User: How can a binder grip a surface of small side chains, polar groups and exposed backbone? My target is cytochrome c from Tetrahymena pyriformis.

Target: GPKEPEVTVPEGDASAGRDIFDSQCSACHAIEGDSTAAPVLGGVIGRKAGQEKFAYSKGMKGSGITWNEKHLFVFLKNPSKHVPGTKMAFAGLPADKDRADLIAYLKSV

Starting minibinder: SIEREYREIEEELEDIRRRLRALPEGDEEGYDELHRRLMRADERAAPYGRRFMDLQRFRNEILREMIRIAQRRGRPPFPNN

Folding the sequences together gives this model.
């Protein structure tokens, strides 16, 4: 598969990550069950990018990425760089702590 | 200033929500423009992180409203890239 990013993901606080998910992600994503506009994010670690029923860019489907902490850490900083023209109104999380917190939450669910 | 930036983003979000609620049925161009404005507002807020969490929550509520509108019309909430 694609080369794993050469980054170190700081330890995150899942409780803080839940607040980030609720305020920025929950309109489009569910943790489990039916999701409204975008893929369910529970179990995202280990899932191939773009395999869900939702529409994805050619770049996402063809990336070959299997999501892990490092891929998410890079992706969440600037999602539109990886999914040009994304319509989810999410510019990304520039702070390392915020990305680490959200990733910790997603791992815990 | 940070306070001015917060107020400007808040006012933009309030205007987006007002126009969304007044949007005529079937006005696809209007819907898409409001969505682009929402994306730009989120881009303005992002550097401030959690300090602007209330604005991020407000943006999230507007996005929920947009998704509901798309669902009532039987269409995907966002066009594919």
């Amino acid at each position: 598969g694609p080369k794993e990013p050469e980054v170190t993901v700081p330890e995150g606080d899942a409780s803080a990550g839940r607040d980030i998910f609720d305020s920025q992600c929950s309109a489009c994503h569910a943790i489990e069950g039916d999701s409204t506009a975008a893929p369910v994010l529970g179990g995202v670690i280990g899932r191939k990018a773009g395999q869900e029923k939702f529409a994805y860019s050619k770049g996402m489907k063809g990336s070959g990425i299997t999501w892990n902490e490092k891929h998410l850490f890079v992706f969440l900083k600037n999602p539109s760089k990886h999914v040009p023209g994304t319509k989810m109104a999410f510019a990304g999380l520039p702070a390392d702590k915020d990305r680490a917190d959200l990733i910790a939450y997603l791992k815990s669910v | 200033s940070i306070e001015r930036e917060y107020r400007e983003i808040e006012e933009e979000l309030e205007d987006i929500r007002r126009r969304l609620r007044a949007l005529p049925e079937g006005d696809e161009e209007g819907y898409d423009e409001l969505h682009r404005r929402l994306m730009r507002a989120d881009e303005r807020a992002a550097p401030y992180g959690r300090r602007f969490m209330d604005l991020q929550r407000f943006r999230n509520e507007i996005l929920r409203e947009m998704i509901r509108i798309a669902q009532r019309r039987g269409r995907p909430p966002f066009p594919n890239n």

Advisor: It must fit closely and compensate polar groups for the water it displaces. All structures and binding changes here are computed, not measured.

User: Can I order aspartate 42 to methionine, alanine 46 to tyrosine and arginine 57 to histidine without losing binding?

Advisor: Binder Asp42 hydrogen-bonds to target Ala91's backbone, Ala46 grazes that loop, and Arg57 touches target Ser23. No, predicted binding drops. No reliable bound structure emerges to explain why.

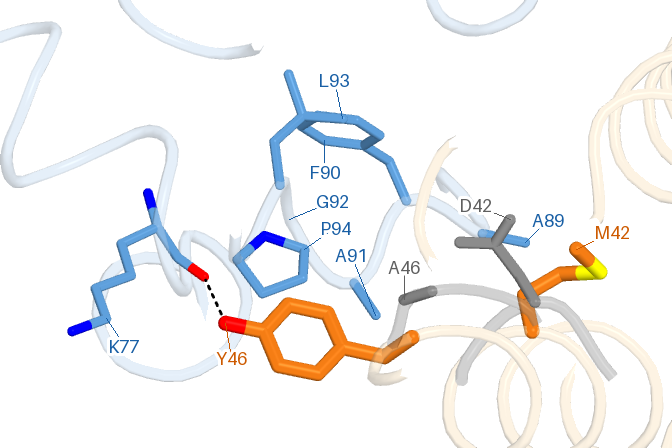
Aspartate 42 to methionine and alanine 46 to tyrosine near target Ala91 and Pro94, with old side chains gray, new ones orange and target residues blue. Throughout, dashed lines are the polar contacts of just the one model drawn; the text goes by what most predictions agree on, which may be fewer bonds.

User: Say we change leucine 63 to isoleucine. Gain, loss or no real change?

Advisor: Binder Leu63 rests against target Ala27 and Cys28. No real change is predicted, so the starting design stays. Isoleucine trades target Cys28 for Ala89, apparently an even exchange.

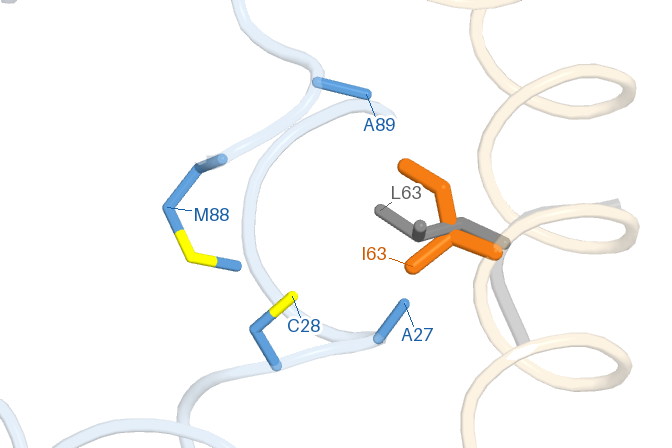
Leucine 63 to isoleucine near target Ala27, Cys28 and Ala89.

User: Describe the affinity change from glutamine 56 to histidine.

Advisor: Binder Gln56 hydrogen-bonds to target Gln24. Predicted affinity rises, making this the best design so far. Histidine touches Gln24 without that bond, while binder Asn60 gains one to target Ala27's backbone, perhaps reflecting a better-seated helix.

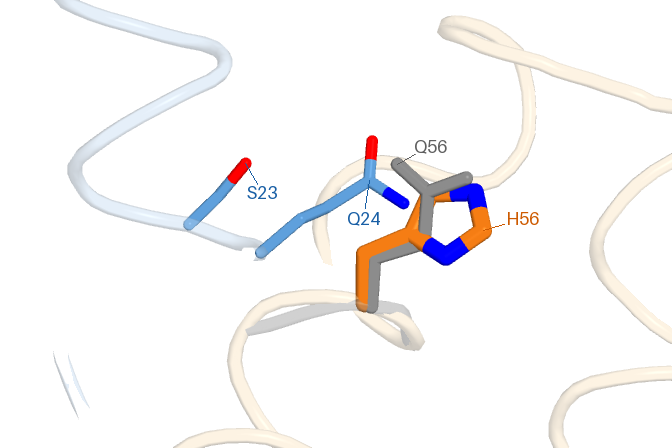
Glutamine 56 to histidine near target Ser23 and Gln24.

User: Building on that, can I safely order aspartate 42 to tryptophan, arginine 59 to leucine and isoleucine 67 to serine?

Advisor: Binder Asp42 and Arg59 hydrogen-bond to target backbone, and Ile67 covers target Ala27, Cys28 and Ala37. No, predicted binding drops sharply. The candidate cannot be placed reliably; losing both polar and nonpolar contacts may be responsible.

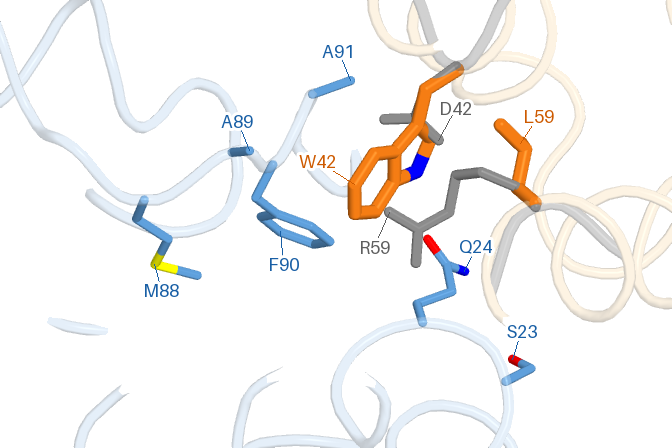
Aspartate 42 to tryptophan and arginine 59 to leucine near target Gln24 and Ala91.

User: Suppose we combine glutamate 43 to leucine, asparagine 60 to leucine and proline 77 to glutamine. Gain, loss or neither?

Advisor: Binder Glu43 touches target Ala91, Pro77 grazes target Ala37, and Asn60 hydrogen-bonds to target Asp22, Ser26 and Ala27. A large loss is predicted, with no dependable bound arrangement. Leucine cannot make Asn60's bonds, a plausible cause, though not isolated.

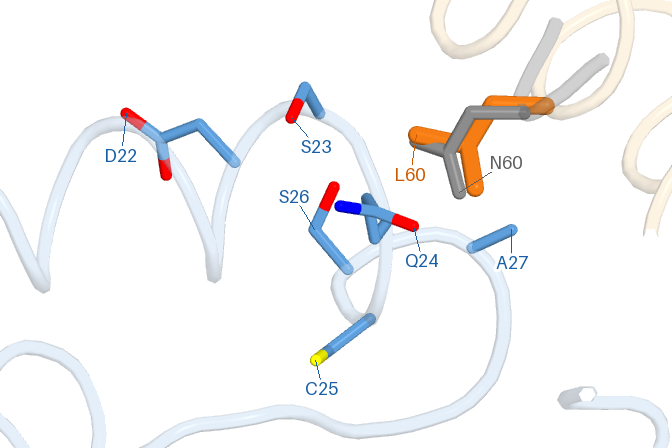
Asparagine 60 to leucine near target Asp22, Ser26 and Ala27.

User: Describe the effect of glutamate 10 to arginine, histidine 35 to phenylalanine, aspartate 42 to tyrosine and arginine 68 to glutamate.

Advisor: Binder His35 hydrogen-bonds to target Lys87, and Asp42 to target Phe90 and Ala91; the others lack steady contacts. Predicted affinity holds steady, and nothing is kept. Phe35 meets target Ala89, while Tyr42 hydrogen-bonds to target Gln24, possibly offsetting the lost bonds.

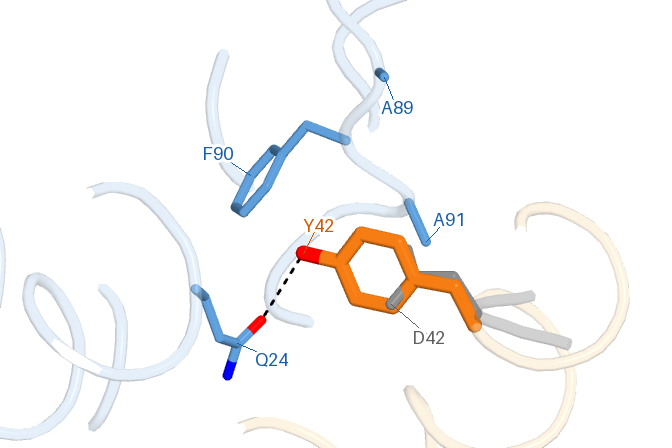
Aspartate 42 to tyrosine near target Gln24, Phe90 and Ala91.

User: Can I order serine 1 to aspartate, histidine 56 to arginine and leucine 63 to isoleucine without weakening binding?

Advisor: Binder Ser1 has no steady partner, His56 touches target Gln24, and Leu63 target Ala27 and Cys28. Yes, binding is expected to improve, and all three carry forward. Arg56 hydrogen-bonds to target Gln24 and Gly92's backbone, so its reach may contribute.

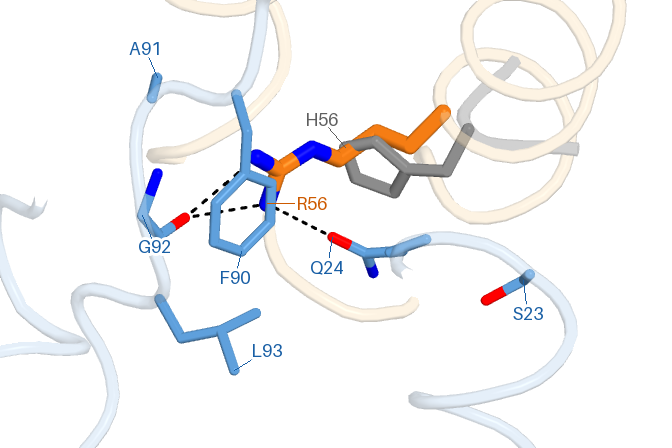
Histidine 56 to arginine near target Gln24 and Gly92.

User: Say we add histidine 35 to phenylalanine, methionine 39 to phenylalanine and arginine 56 to histidine. Which way does binding go?

Advisor: Binder His35 and Met39 lie against the target's Ala89 loop, while Arg56 bridges target Gln24 and Gly92. A gain is predicted, and all are kept. Phe35 touches target Ala89, Phe39 spans target Ser80 and Ala89 through Ala91, and His56 meets Gln24. Aromatic packing may outweigh arginine's lost bonds.

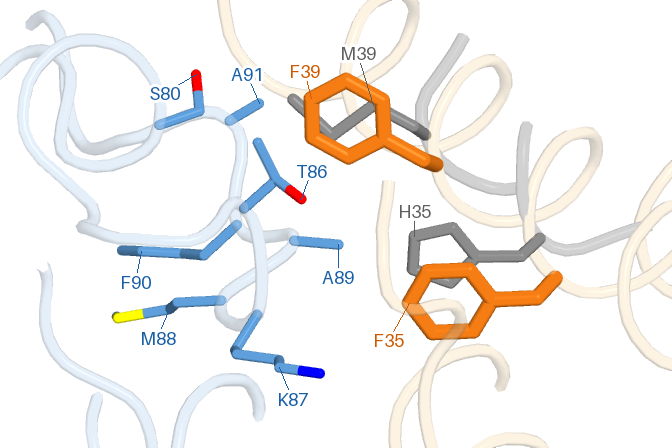
Histidine 35 to phenylalanine and methionine 39 to phenylalanine near target Ala89 and Phe90.

User: Describe what follows from glutamate 10 to arginine, glutamate 43 to methionine, alanine 45 to isoleucine and isoleucine 63 to leucine.

Advisor: Binder Glu43 grazes target Ala91 and Ile63 touches target Ala27; the others have no lasting partner. Predicted affinity rises, giving the best design so far. Met43 settles against Ala91 and Leu63 regains target Cys28. Closer nonpolar packing may help, but no single mutation can be credited.

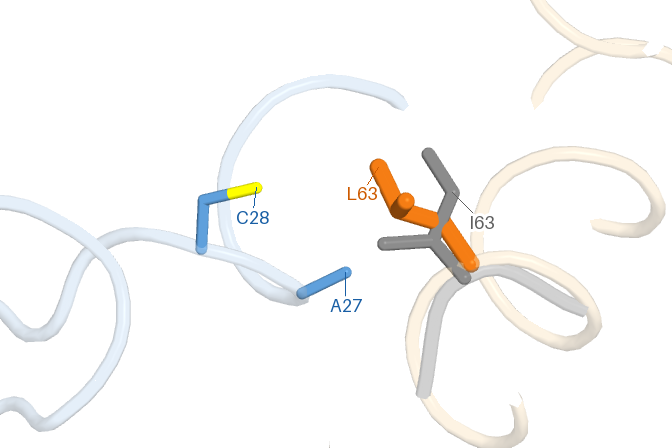
Isoleucine 63 to leucine near target Ala27 and Cys28.

User: Is arginine 64 to tryptophan safe to order?

Advisor: Binder Arg64 hydrogen-bonds to target Ser26's side chain and backbone. No, predicted binding drops. Tryptophan touches target Ser26, Ala27 and Thr36 without those bonds, suggesting that polar pairing matters more here than bulk.

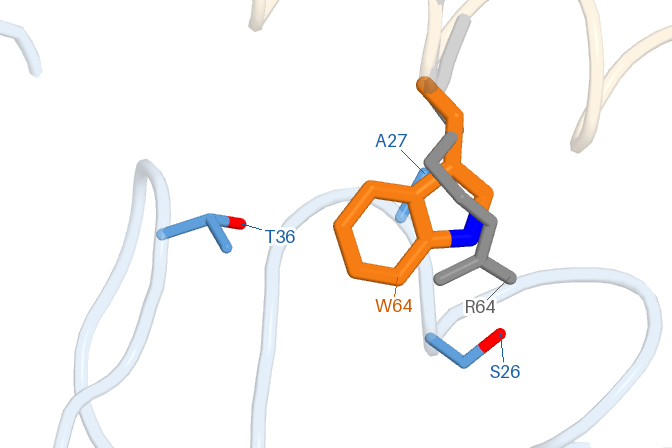
Arginine 64 to tryptophan near target Ser26, Ala27 and Thr36.

User: Imagine alanine 46 to tyrosine, methionine 53 to threonine, arginine 59 to histidine and leucine 63 to isoleucine. Gain, loss or neither?

Advisor: Binder Ala46 touches target Pro94, Met53 grazes target Asp19 and Ser23, Arg59 bonds to target Gln24's backbone, and Leu63 covers target Ala27 and Cys28. A large loss is predicted. Tyr46 adds contacts, including a hydrogen bond to target Lys77, but Thr53 and His59 lack steady partners and Ile63 loses Cys28. Histidine may be too short, or tyrosine may shift the fit.

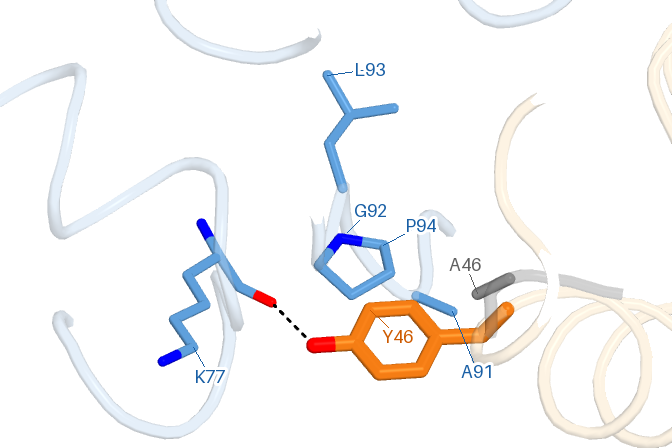
Alanine 46 to tyrosine near target Lys77 and Pro94.

User: How does affinity respond to aspartate 42 to leucine alone?

Advisor: Binder Asp42 hydrogen-bonds to target Ala91's backbone. Predicted affinity falls steeply. Leucine touches target Phe90 and Ala91 without bonding, and binder Phe35 and Phe39 slip off target Ala89. This position probably needs a hydrogen bond, which the earlier tyrosine also supplies.

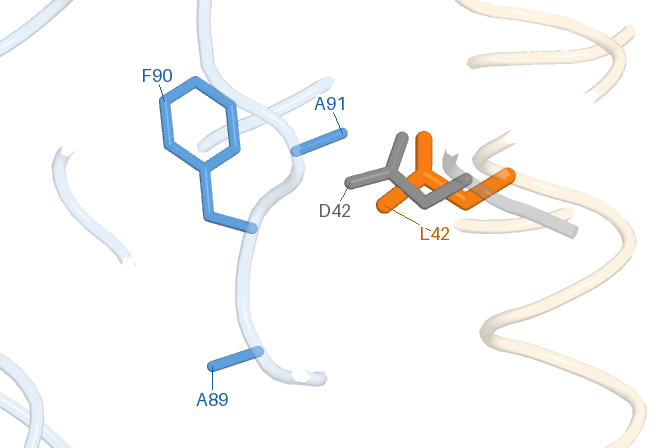
Aspartate 42 to leucine near target Ala89, Phe90 and Ala91.

User: Can I order aspartate 15 to glutamate, phenylalanine 39 to methionine and aspartate 42 to glutamate and keep binding?

Advisor: Binder Asp15 lacks steady contacts, Phe39 covers target Ala89 and Phe90, and Asp42 bonds to target Ala91. No, binding is expected to drop. Met39 and Glu42 preserve those contacts, leaving the cause unclear, though binder Met43, Ala46 and Arg59 each lose an interaction.

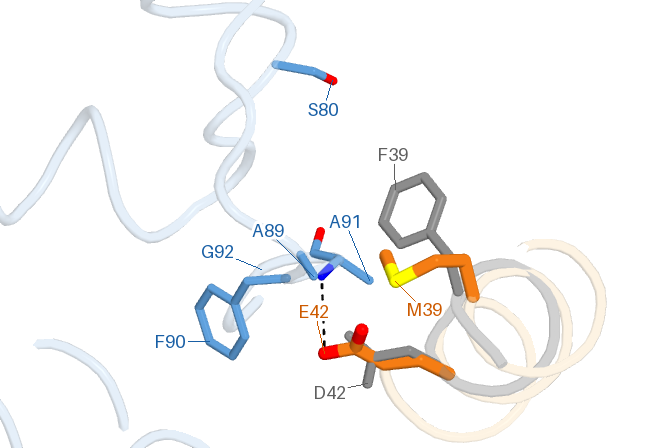
Aspartate 42 to glutamate and phenylalanine 39 to methionine near target Phe90 and Ala91.

User: Say we change isoleucine 67 to tyrosine. Gain, loss or no real change?

Advisor: Binder Ile67 covers target Ala27, Cys28 and Ala37. A loss is predicted. Tyrosine keeps those partners, but binder Phe78 loses Cys28 and Ala37, suggesting that the ring crowds its neighbor.

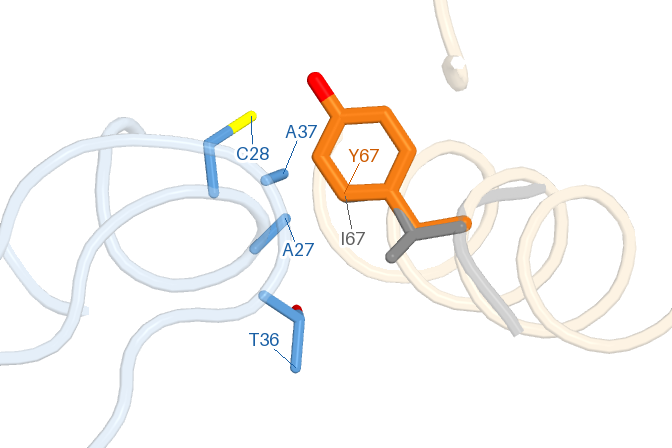
Isoleucine 67 to tyrosine near target Ala27, Cys28 and Ala37.

User: Which design is best overall?

Advisor: The candidate carrying Arg10, Phe35, Phe39, Met43, Ile45 and His56. Its predicted binding is far better than the start's, with moderate confidence in the interface.

Final sequence: DIEREYREIREELEDIRRRLRALPEGDEEGYDELFRRLFRADMRIAPYGRRFMDLHRFRNEILREMIRIAQRRGRPPFPNN

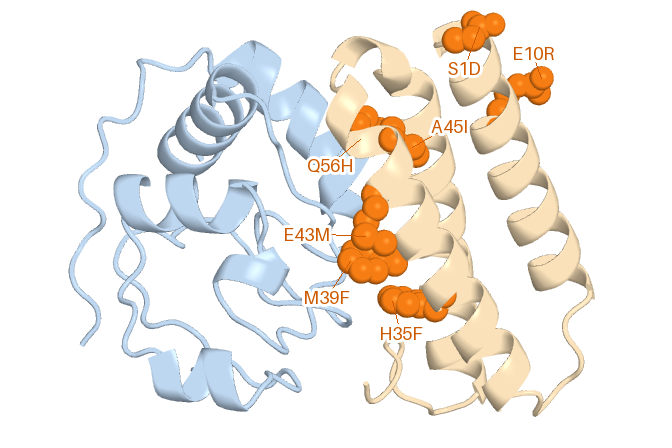
The final complex, with the target pale blue, the binder pale orange and mutated side chains as orange spheres.

User: What does this target want from a binder?

Advisor: On the binder's second helix, the predictions favor nonpolar Phe35, Phe39 and Met43 against target Ala89 through Ala91, although these arrive in combinations. Beside them, Asp42 hydrogen-bonds to the target's backbone.

On the third helix, they favor polar His56, Arg59, Asn60 and Arg64 along target Asp22 through Ala27, while binder Arg50 pairs with target Asp98 and Asp101. Medium-sized, nonpolar Leu63 and Ile67, with Phe78 from the binder's tail, cover target Ala27, Cys28 and Ala37.

The predictions disfavor leucine at binder position 42, tryptophan at 64 and tyrosine at 67, and, less certainly, replacing Arg59 or Asn60 or enlarging Ala46.